# Reading an antibody interface with a GIY-YIG protein, one mutation at a time

The starting design is an antibody Fv modelled against a largely helical patch of a bacterial GIY-YIG domain-containing protein.

Target sequence: MHKQPAVYILASKRNGTLYVGVTSDLPKRVWEHKNNLVEGFTKRYRIHILVWYELHNNMESAILREKRIKGWKRSWKLRLIESINRDWQDLYHSIVWLDSGFRPLASA

Starting design: VH: QVQLQESGAGLVKPSETLSLTCGVAGGSISDYDWSWIRQPPGKGLEWIGEIFFSGTTLYNPSLKSRVTISVDTSKSQFSLKLSSVTAADTAVYYCARGEDLNGRSPTIAYWGQGTLVTVSS VL: DIQMTQSPSILSASVGDRVTITCRASQSIDDDLAWYQQKPGKAPTLVIYDATNLHSGVPSRFSGTESGTEFTLTISSLQPDDFATYYCQQDHSSAVTFGQGTKLEIK

Here is the predicted structure of the unmutated complex.
Amino acid sequence: MHKQPAVYILASKRNGTLYVGVTSDLPKRVWEHKNNLVEGFTKRYRIHILVWYELHNNMESAILREKRIKGWKRSWKLRLIESINRDWQDLYHSIVWLDSGFRPLASA
Amino acid sequence: QVQLQESGAGLVKPSETLSLTCGVAGGSISDYDWSWIRQPPGKGLEWIGEIFFSGTTLYNPSLKSRVTISVDTSKSQFSLKLSSVTAADTAVYYCARGEDLNGRSPTIAYWGQGTLVTVSS
Amino acid sequence: DIQMTQSPSILSASVGDRVTITCRASQSIDDDLAWYQQKPGKAPTLVIYDATNLHSGVPSRFSGTESGTEFTLTISSLQPDDFATYYCQQDHSSAVTFGQGTKLEIK
């Protein structure tokens, strides 16, 4: 199954503005953010880098988790990011294979 | 009422691996963040690390190369392994649960009784 | 790492006294500070979280304050049950650190 509920954090840059979201299709949702196809905060402030995510077995669990993390202090959101992504790399490339319809991003 | 119980060998030889398990009773292991903290005899508290609900970890930088924290949700347990121990690793080891007291961050609020681990020949 | 420096290391006091224990962070930690009480042979117990919030079940004689990087724990009228060692703790950074402790003992 290529679609899986997920909670995710986008950043504008290292230690930048953060956005917490939830989706049933993480590769597609992040792609939409990166292409400014999602109206609102992330488009307005150019928050496009996938810095953290957490896979869930169902949307109910993901939604509850997303609501908790949204309310967290910035310091705790940063602790989450560091727990898997100390260098604040864009994790989008590591999840692209979850969506069989995506082409790889530009090669080096 | 959640209850935490540390278990494992109380005596470990130098250069071997210290291995402890924290059993969780009276509550779910899901949706919580869990920590290990130690206290050498007569000294202060030292944070070893924590494991988030997702299974990802943060470790004390001074211990990071020797520490592994993991969770087994089917057994309601989480564990600590500390490799290559020396006498400096002799301490009381505590497991603890983070508690989201006001919706803004987990705070370490519930502690196990602690278990003394002695590193000696 | 963020260092947490407590003072005094030992505090002698009598029942009924007002006592204050200080914890200073080596850098700004916002309100990411907790206070713990530990009695001999026992695990620590949470007293204050988020610098100023009293944990459930803790007597109202305990209070916490924050001013810049300086944090205090105050006991307004010391009771026999309050003689213990107290630790502050920050979780602002990815590396949690504790102060070295303050032993509060009977005069």

Numbering is sequential along each chain and follows no antibody scheme. Binder residues carry the label VH or VL, and all others belong to the target.

In CDR-H2, VH Phe52 lies against Trp76, Arg79, Leu80 and Ser83, while VH Glu50 forms a salt bridge with Arg79. CDR-H3 covers Trp72, Lys73 and Trp76, and VL Asp31, VL Asp32 and VL Asp50 all pair with Lys73. All structures and outcomes here come from a structure prediction model, not from measurement, and real binding may differ.

Each trial mutates the best design so far, called the parent, and is compared with it.

## 1. VH Leu58→Asp

VH Leu58, in CDR-H2, rests against Arg79, Glu82 and Ser83 on a target helix. With aspartate there, the design is expected to be a far weaker binder, and the parent stays.

The variant cannot be placed on the target with confidence. Losing a well-fitted hydrophobic side chain is a likely cause, and a negative charge near Glu82 may add to the cost.

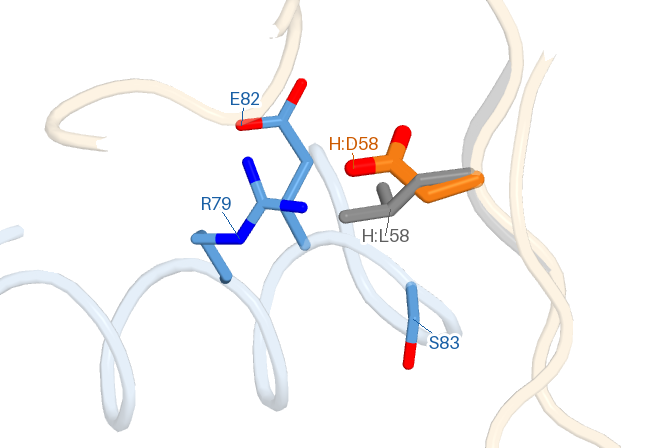
VH Leu58→Asp laid onto the parent's pose near Arg79, Glu82 and Ser83, with the old side chain gray, the new one orange and target residues blue. In every panel, a dashed line is a polar contact in that particular model; a bond that most other predictions lack is treated as absent in the text.

## 2. VH Asp31→Ser

VH Asp31, in CDR-H1, only grazes Arg68. Serine leaves predicted affinity about the same and is not carried forward.

The new residue makes no consistent contact with the target. The acidic side chain probably contributes little: being near an arginine does not guarantee a useful salt bridge.

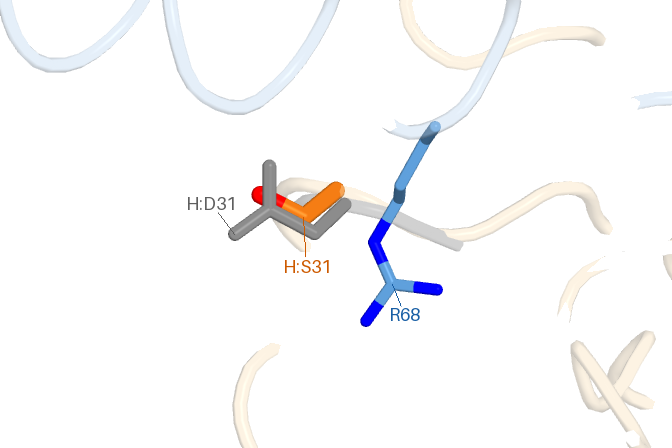
VH Asp31→Ser beside target Arg68.

## 3. VH Phe53→Asn

The ring of VH Phe53, in CDR-H2, lies against Glu54 and Arg65. Asparagine is expected to reduce affinity sharply, so phenylalanine stays.

No reliable pose emerges. Even charged residues have hydrocarbon stems on which a ring can rest, and a small polar side chain probably cannot cover them.

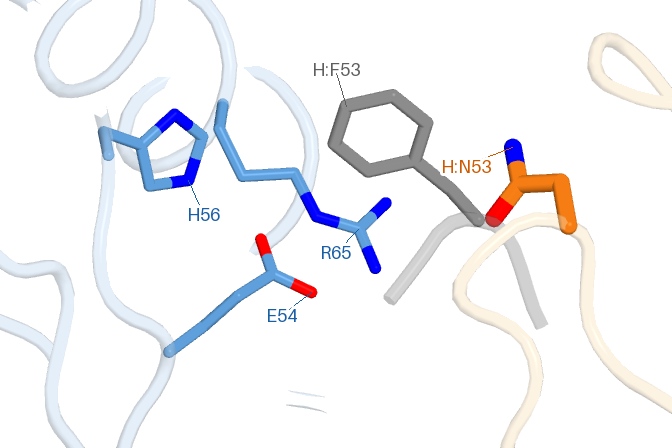
VH Phe53→Asn with target Glu54, His56 and Arg65.

## 4. VH Ser54→Gly

VH Ser54, the next residue in CDR-H2, sits against target Glu54. The glycine variant is superior by the score and becomes the parent.

Glycine only brushes Glu54, Arg65 and Ser107, and VH Leu58 loses its packing against Glu82, so added contact at the mutated position does not explain the gain. Glycine allows backbone angles that other residues disfavor, and it may ease the loop's turn or relieve crowding.

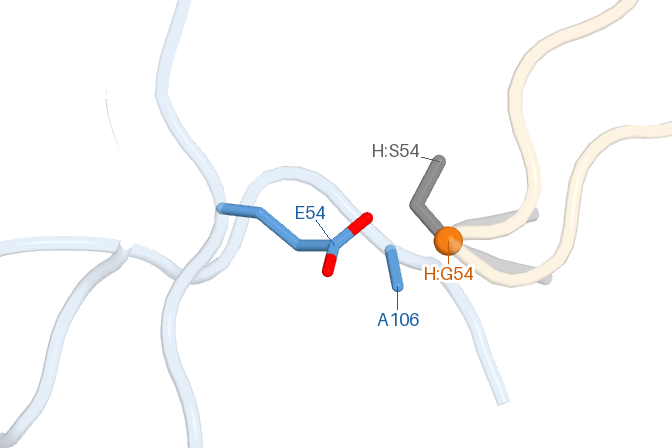
VH Ser54→Gly with target Glu54 and Ala106.

## 5. VL Asp50→Gln

VL Asp50, in CDR-L2, forms a salt bridge with Lys73. By the score, the glutamine variant is level with the parent, which is retained.

Glutamine scarcely reaches Lys73. Elsewhere, VH Asp100 gains a hydrogen bond to Trp72, and VH Ser105 stops packing against Lys73. These changes may offset one another, or the other aspartates around the lysine may make this bridge dispensable.

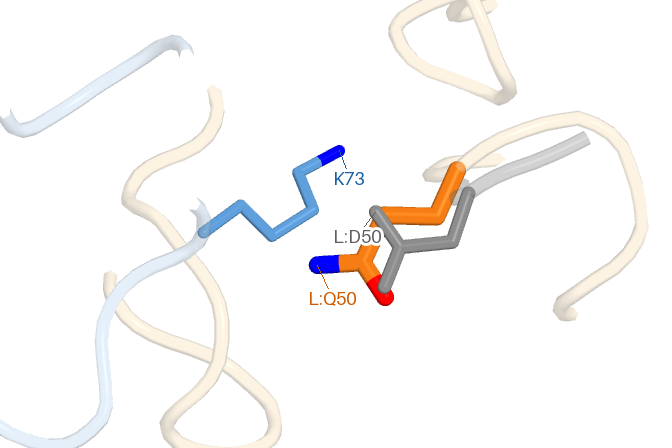
VL Asp50→Gln beside target Lys73.

## 6. VH Leu58→Phe

In the current parent, VH Leu58 contacts Arg79 and Ser83. Phenylalanine, also hydrophobic but larger, proves far inferior by the score and is dropped.

The ring meets the same residues, but its surroundings change. VH Phe52 gives up Arg79 and Ser83 while gaining Trp72, and VH Thr56 loses its hydrogen bond to Ser83. New backbone hydrogen bonds link VH Phe53 to Arg65 and VL Asp91 to Arg79, apparently without compensating. The extra bulk seems to disturb how CDR-H2 sits on the helix.

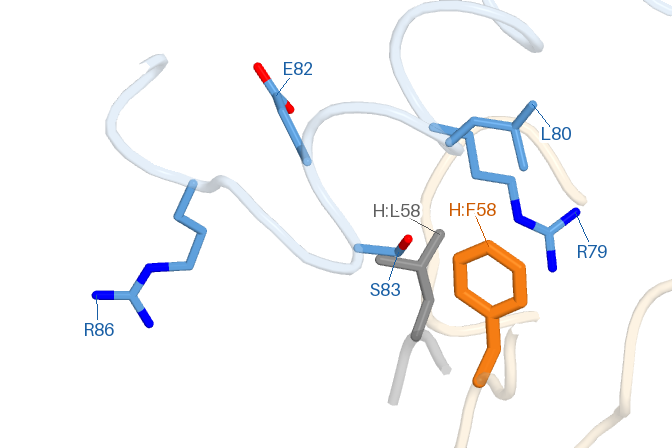
VH Leu58→Phe with target Arg79, Leu80, Glu82, Ser83 and Arg86.

## 7. VH Arg104→Lys

VH Arg104, in CDR-H3, lies against Lys73 despite their like charges, and their backbones share a hydrogen bond. The lysine variant is expected to be a much weaker binder, so arginine remains.

Both the hydrogen bond and the packing survive, which leaves the loss unexplained by the contacts. Arginine's broad, flat guanidinium group may support the loop in a way that charge alone cannot.

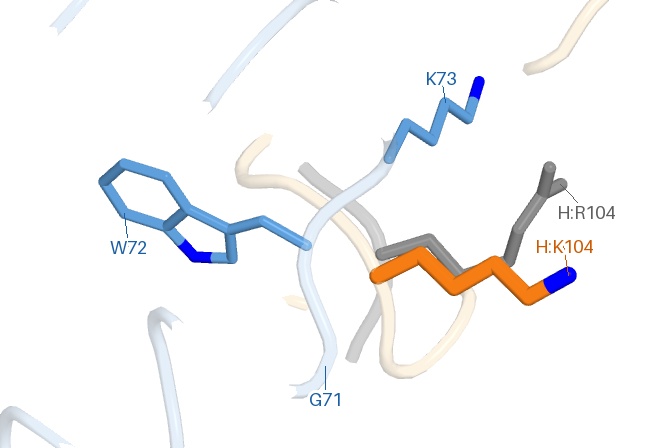
VH Arg104→Lys with target Gly71, Trp72 and Lys73.

## 8. VH Phe53→Thr

In this parent, VH Phe53 spans Glu54, His56 and Arg65. Threonine is expected to reduce affinity and is not kept.

Only a light touch on Arg65 remains. As with asparagine, the side chain is probably too small to replace the broad surface of the ring.

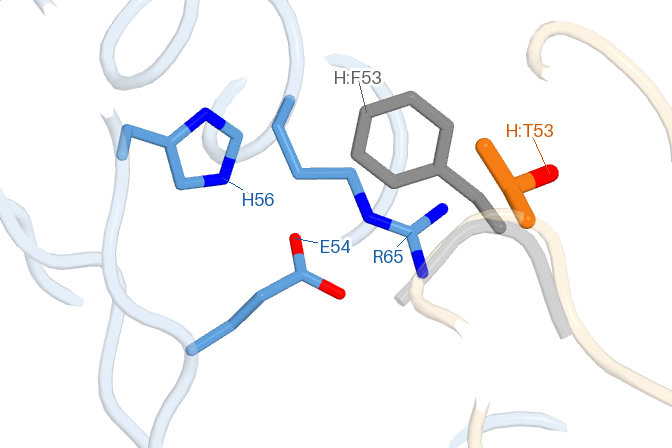
VH Phe53→Thr with target Glu54, His56 and Arg65.

## 9. VH Leu58→Arg

This mutation puts a long, positive side chain where VH Leu58 meets Arg79 and Ser83. Predicted affinity falls steeply, and the parent stands.

The model finds no convincing arrangement of the complex. Repulsion from Arg79 and Arg86 is possible, but given the aspartate and phenylalanine results, a need for leucine's size and nonpolar shape is the simpler reading.

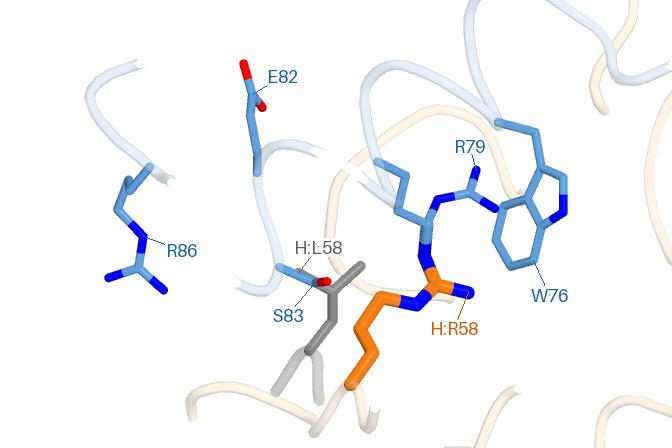
VH Leu58→Arg with target Trp76, Arg79, Glu82, Ser83 and Arg86.

## 10. VH Pro106→Ile

VH Pro106, in CDR-H3, nestles against Trp72 and Trp76. Isoleucine makes the design far inferior by the score, so proline is retained.

The variant's pose is too uncertain to read. Proline both restrains the backbone and stacks well on aromatic rings, and a branched hydrophobic side chain probably cannot fill both roles.

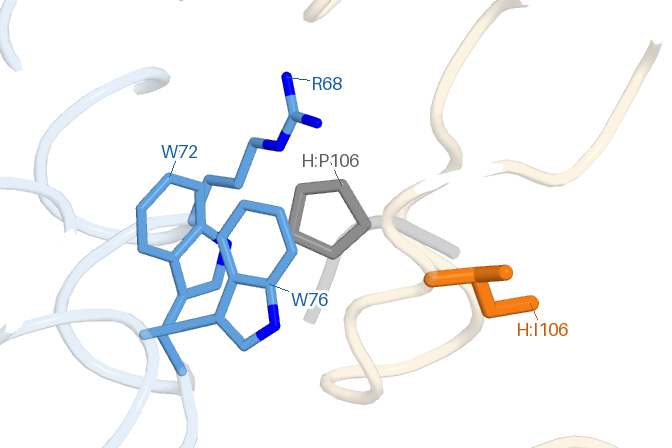
VH Pro106→Ile laid onto the parent's pose, with target Arg68, Trp72 and Trp76.

## 11. VL Asp32→Leu

VL Asp32, in CDR-L1, forms a salt bridge with Lys73 and a hydrogen bond to Ser75. A far weaker binder is expected with leucine, and the mutation is set aside.

No dependable pose is found. Leucine is similar in shape but can make neither polar interaction, which likely accounts for the loss. The contrast with VL Asp50 suggests that partners of the same lysine can differ greatly in importance.

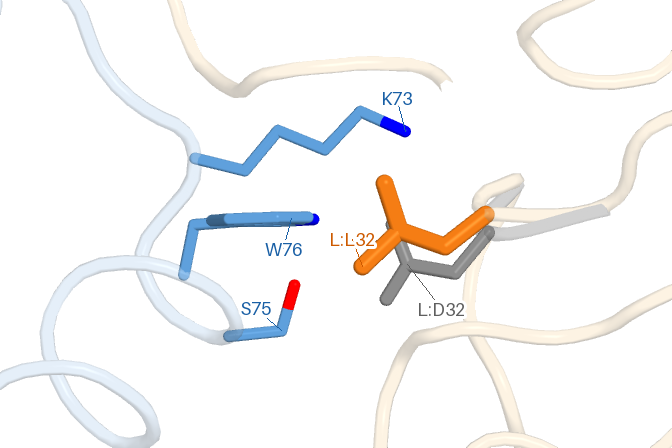
VL Asp32→Leu laid onto the parent's pose, with target Lys73, Ser75 and Trp76.

## 12. VH Leu58→Tyr

Tyrosine brings a ring and a hydroxyl to the spot where VH Leu58 touches Arg79 and Ser83. It is expected to reduce affinity greatly, and leucine stays.

The model cannot settle on a placement. Like phenylalanine, tyrosine is probably too bulky here, and its hydroxyl offers no evident rescue.

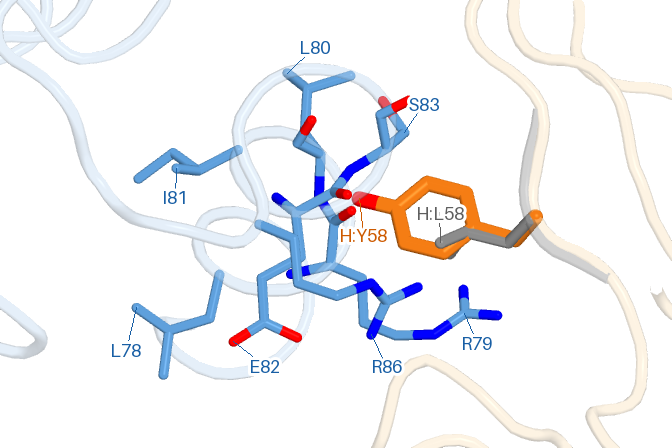
VH Leu58→Tyr laid onto the parent's pose, with target Leu78 through Ser83 and Arg86.

## 13. VH Arg104→Asn

Here a short, neutral residue replaces VH Arg104, which holds Lys73 through packing and a backbone hydrogen bond. The result is inferior by the score, leaving the parent unchanged.

Asparagine preserves both contacts, although VL His92 loses its packing against Ser75. Removing the like charge brings no net benefit. Together with the lysine result, this hints at a role specific to arginine that the target contacts do not reveal.

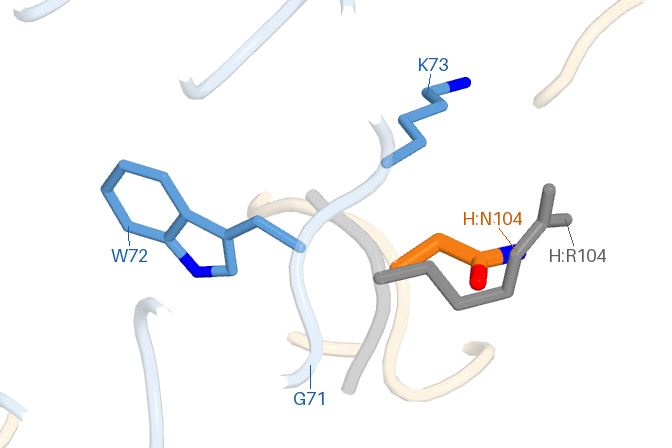
VH Arg104→Asn with target Gly71, Trp72 and Lys73.

## 14. VL Ser94→Leu

VL Ser94, in CDR-L3, makes only glancing contact with Arg79, Glu82 and Arg86 in the parent. The leucine variant is expected to be a much weaker binder and is discarded.

Leucine does pack against Arg79 and Glu82, but VH Phe52 loses Trp76 and Arg79, and VH Thr56 loses its hydrogen bond to Ser83. As in trial 6, added bulk appears to unseat central contacts nearby.

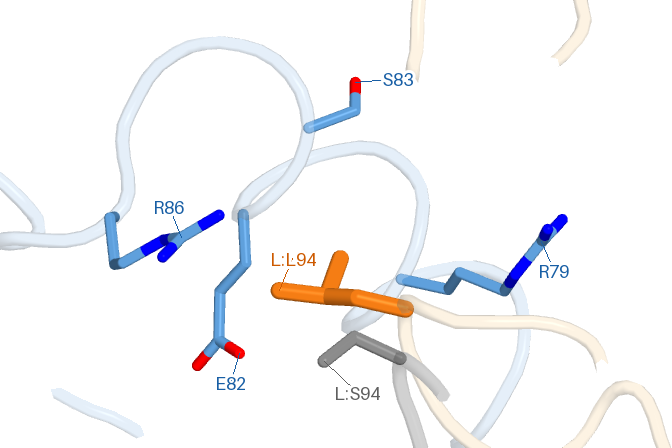
VL Ser94→Leu with target Arg79, Glu82, Ser83 and Arg86.

## 15. VH Asn102→Gly

VH Asn102, in CDR-H3, has no stable contact with the target. Glycine is expected to enhance affinity, and this variant becomes the parent.

Glycine makes no lasting contact either, but nearby VH Asp100 now packs against Arg68. The benefit is probably indirect, with a freer backbone letting the loop settle closer.

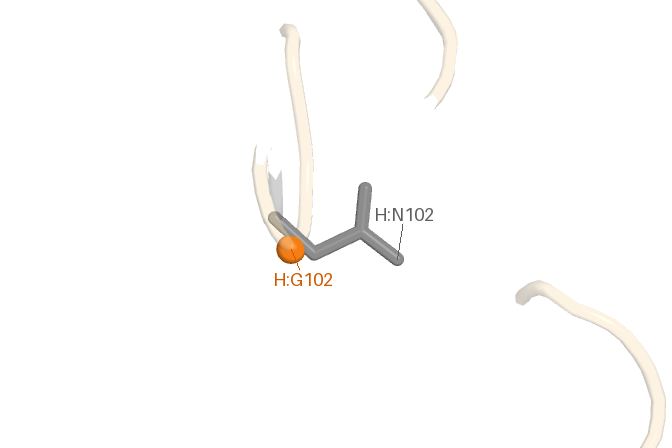
VH Asn102→Gly, with no target residue close enough to be drawn.

## What this target wants from a binder

The best design carries VH Ser54→Gly and VH Asn102→Gly. It is expected to be a far stronger binder than the start, and its interface is predicted with moderate confidence.

Final design: VH: QVQLQESGAGLVKPSETLSLTCGVAGGSISDYDWSWIRQPPGKGLEWIGEIFFGGTTLYNPSLKSRVTISVDTSKSQFSLKLSSVTAADTAVYYCARGEDLGGRSPTIAYWGQGTLVTVSS VL: DIQMTQSPSILSASVGDRVTITCRASQSIDDDLAWYQQKPGKAPTLVIYDATNLHSGVPSRFSGTESGTEFTLTISSLQPDDFATYYCQQDHSSAVTFGQGTKLEIK

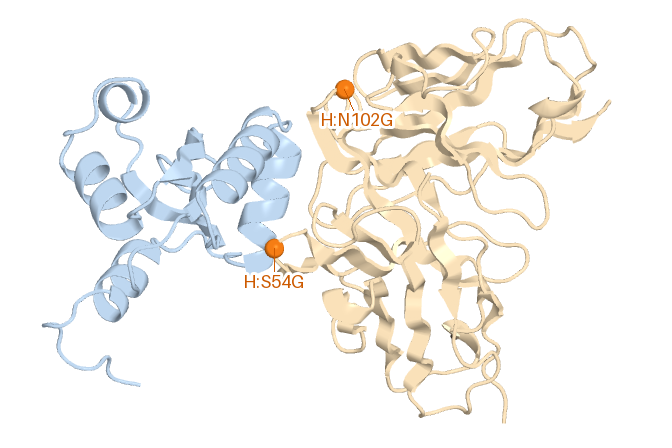
The whole final complex, with the target pale blue, the binder pale orange and the positions that differ from the start as orange spheres.

The predictions favor closely fitted hydrophobic side chains: VH Phe52 against Trp76 and Leu80, a broad ring at VH 53, leucine at VH 58, and proline at VH 106 against Trp72 and Trp76. Around them, acidic residues meet the target's positive charges. VL Asp32 holds Lys73 and Ser75, VH Glu50 pairs with Arg79, and VH Asp33 and VH Asp100 pair with Arg68. The roles of VH Phe52 and these VH acids rest on modelled contacts alone, since no trial mutates them.

The predictions also favor glycine at VH 54 and VH 102 and arginine at VH 104, while tolerating serine at VH 31 and glutamine at VL 50. They disfavor small polar residues at VH 53, charged or aromatic ones at VH 58, and leucine at VL 32 or VL 94. More generally, they argue against added bulk that disturbs VH Phe52 and VH Thr56 on the target helix, even when the new side chain makes contacts of its own.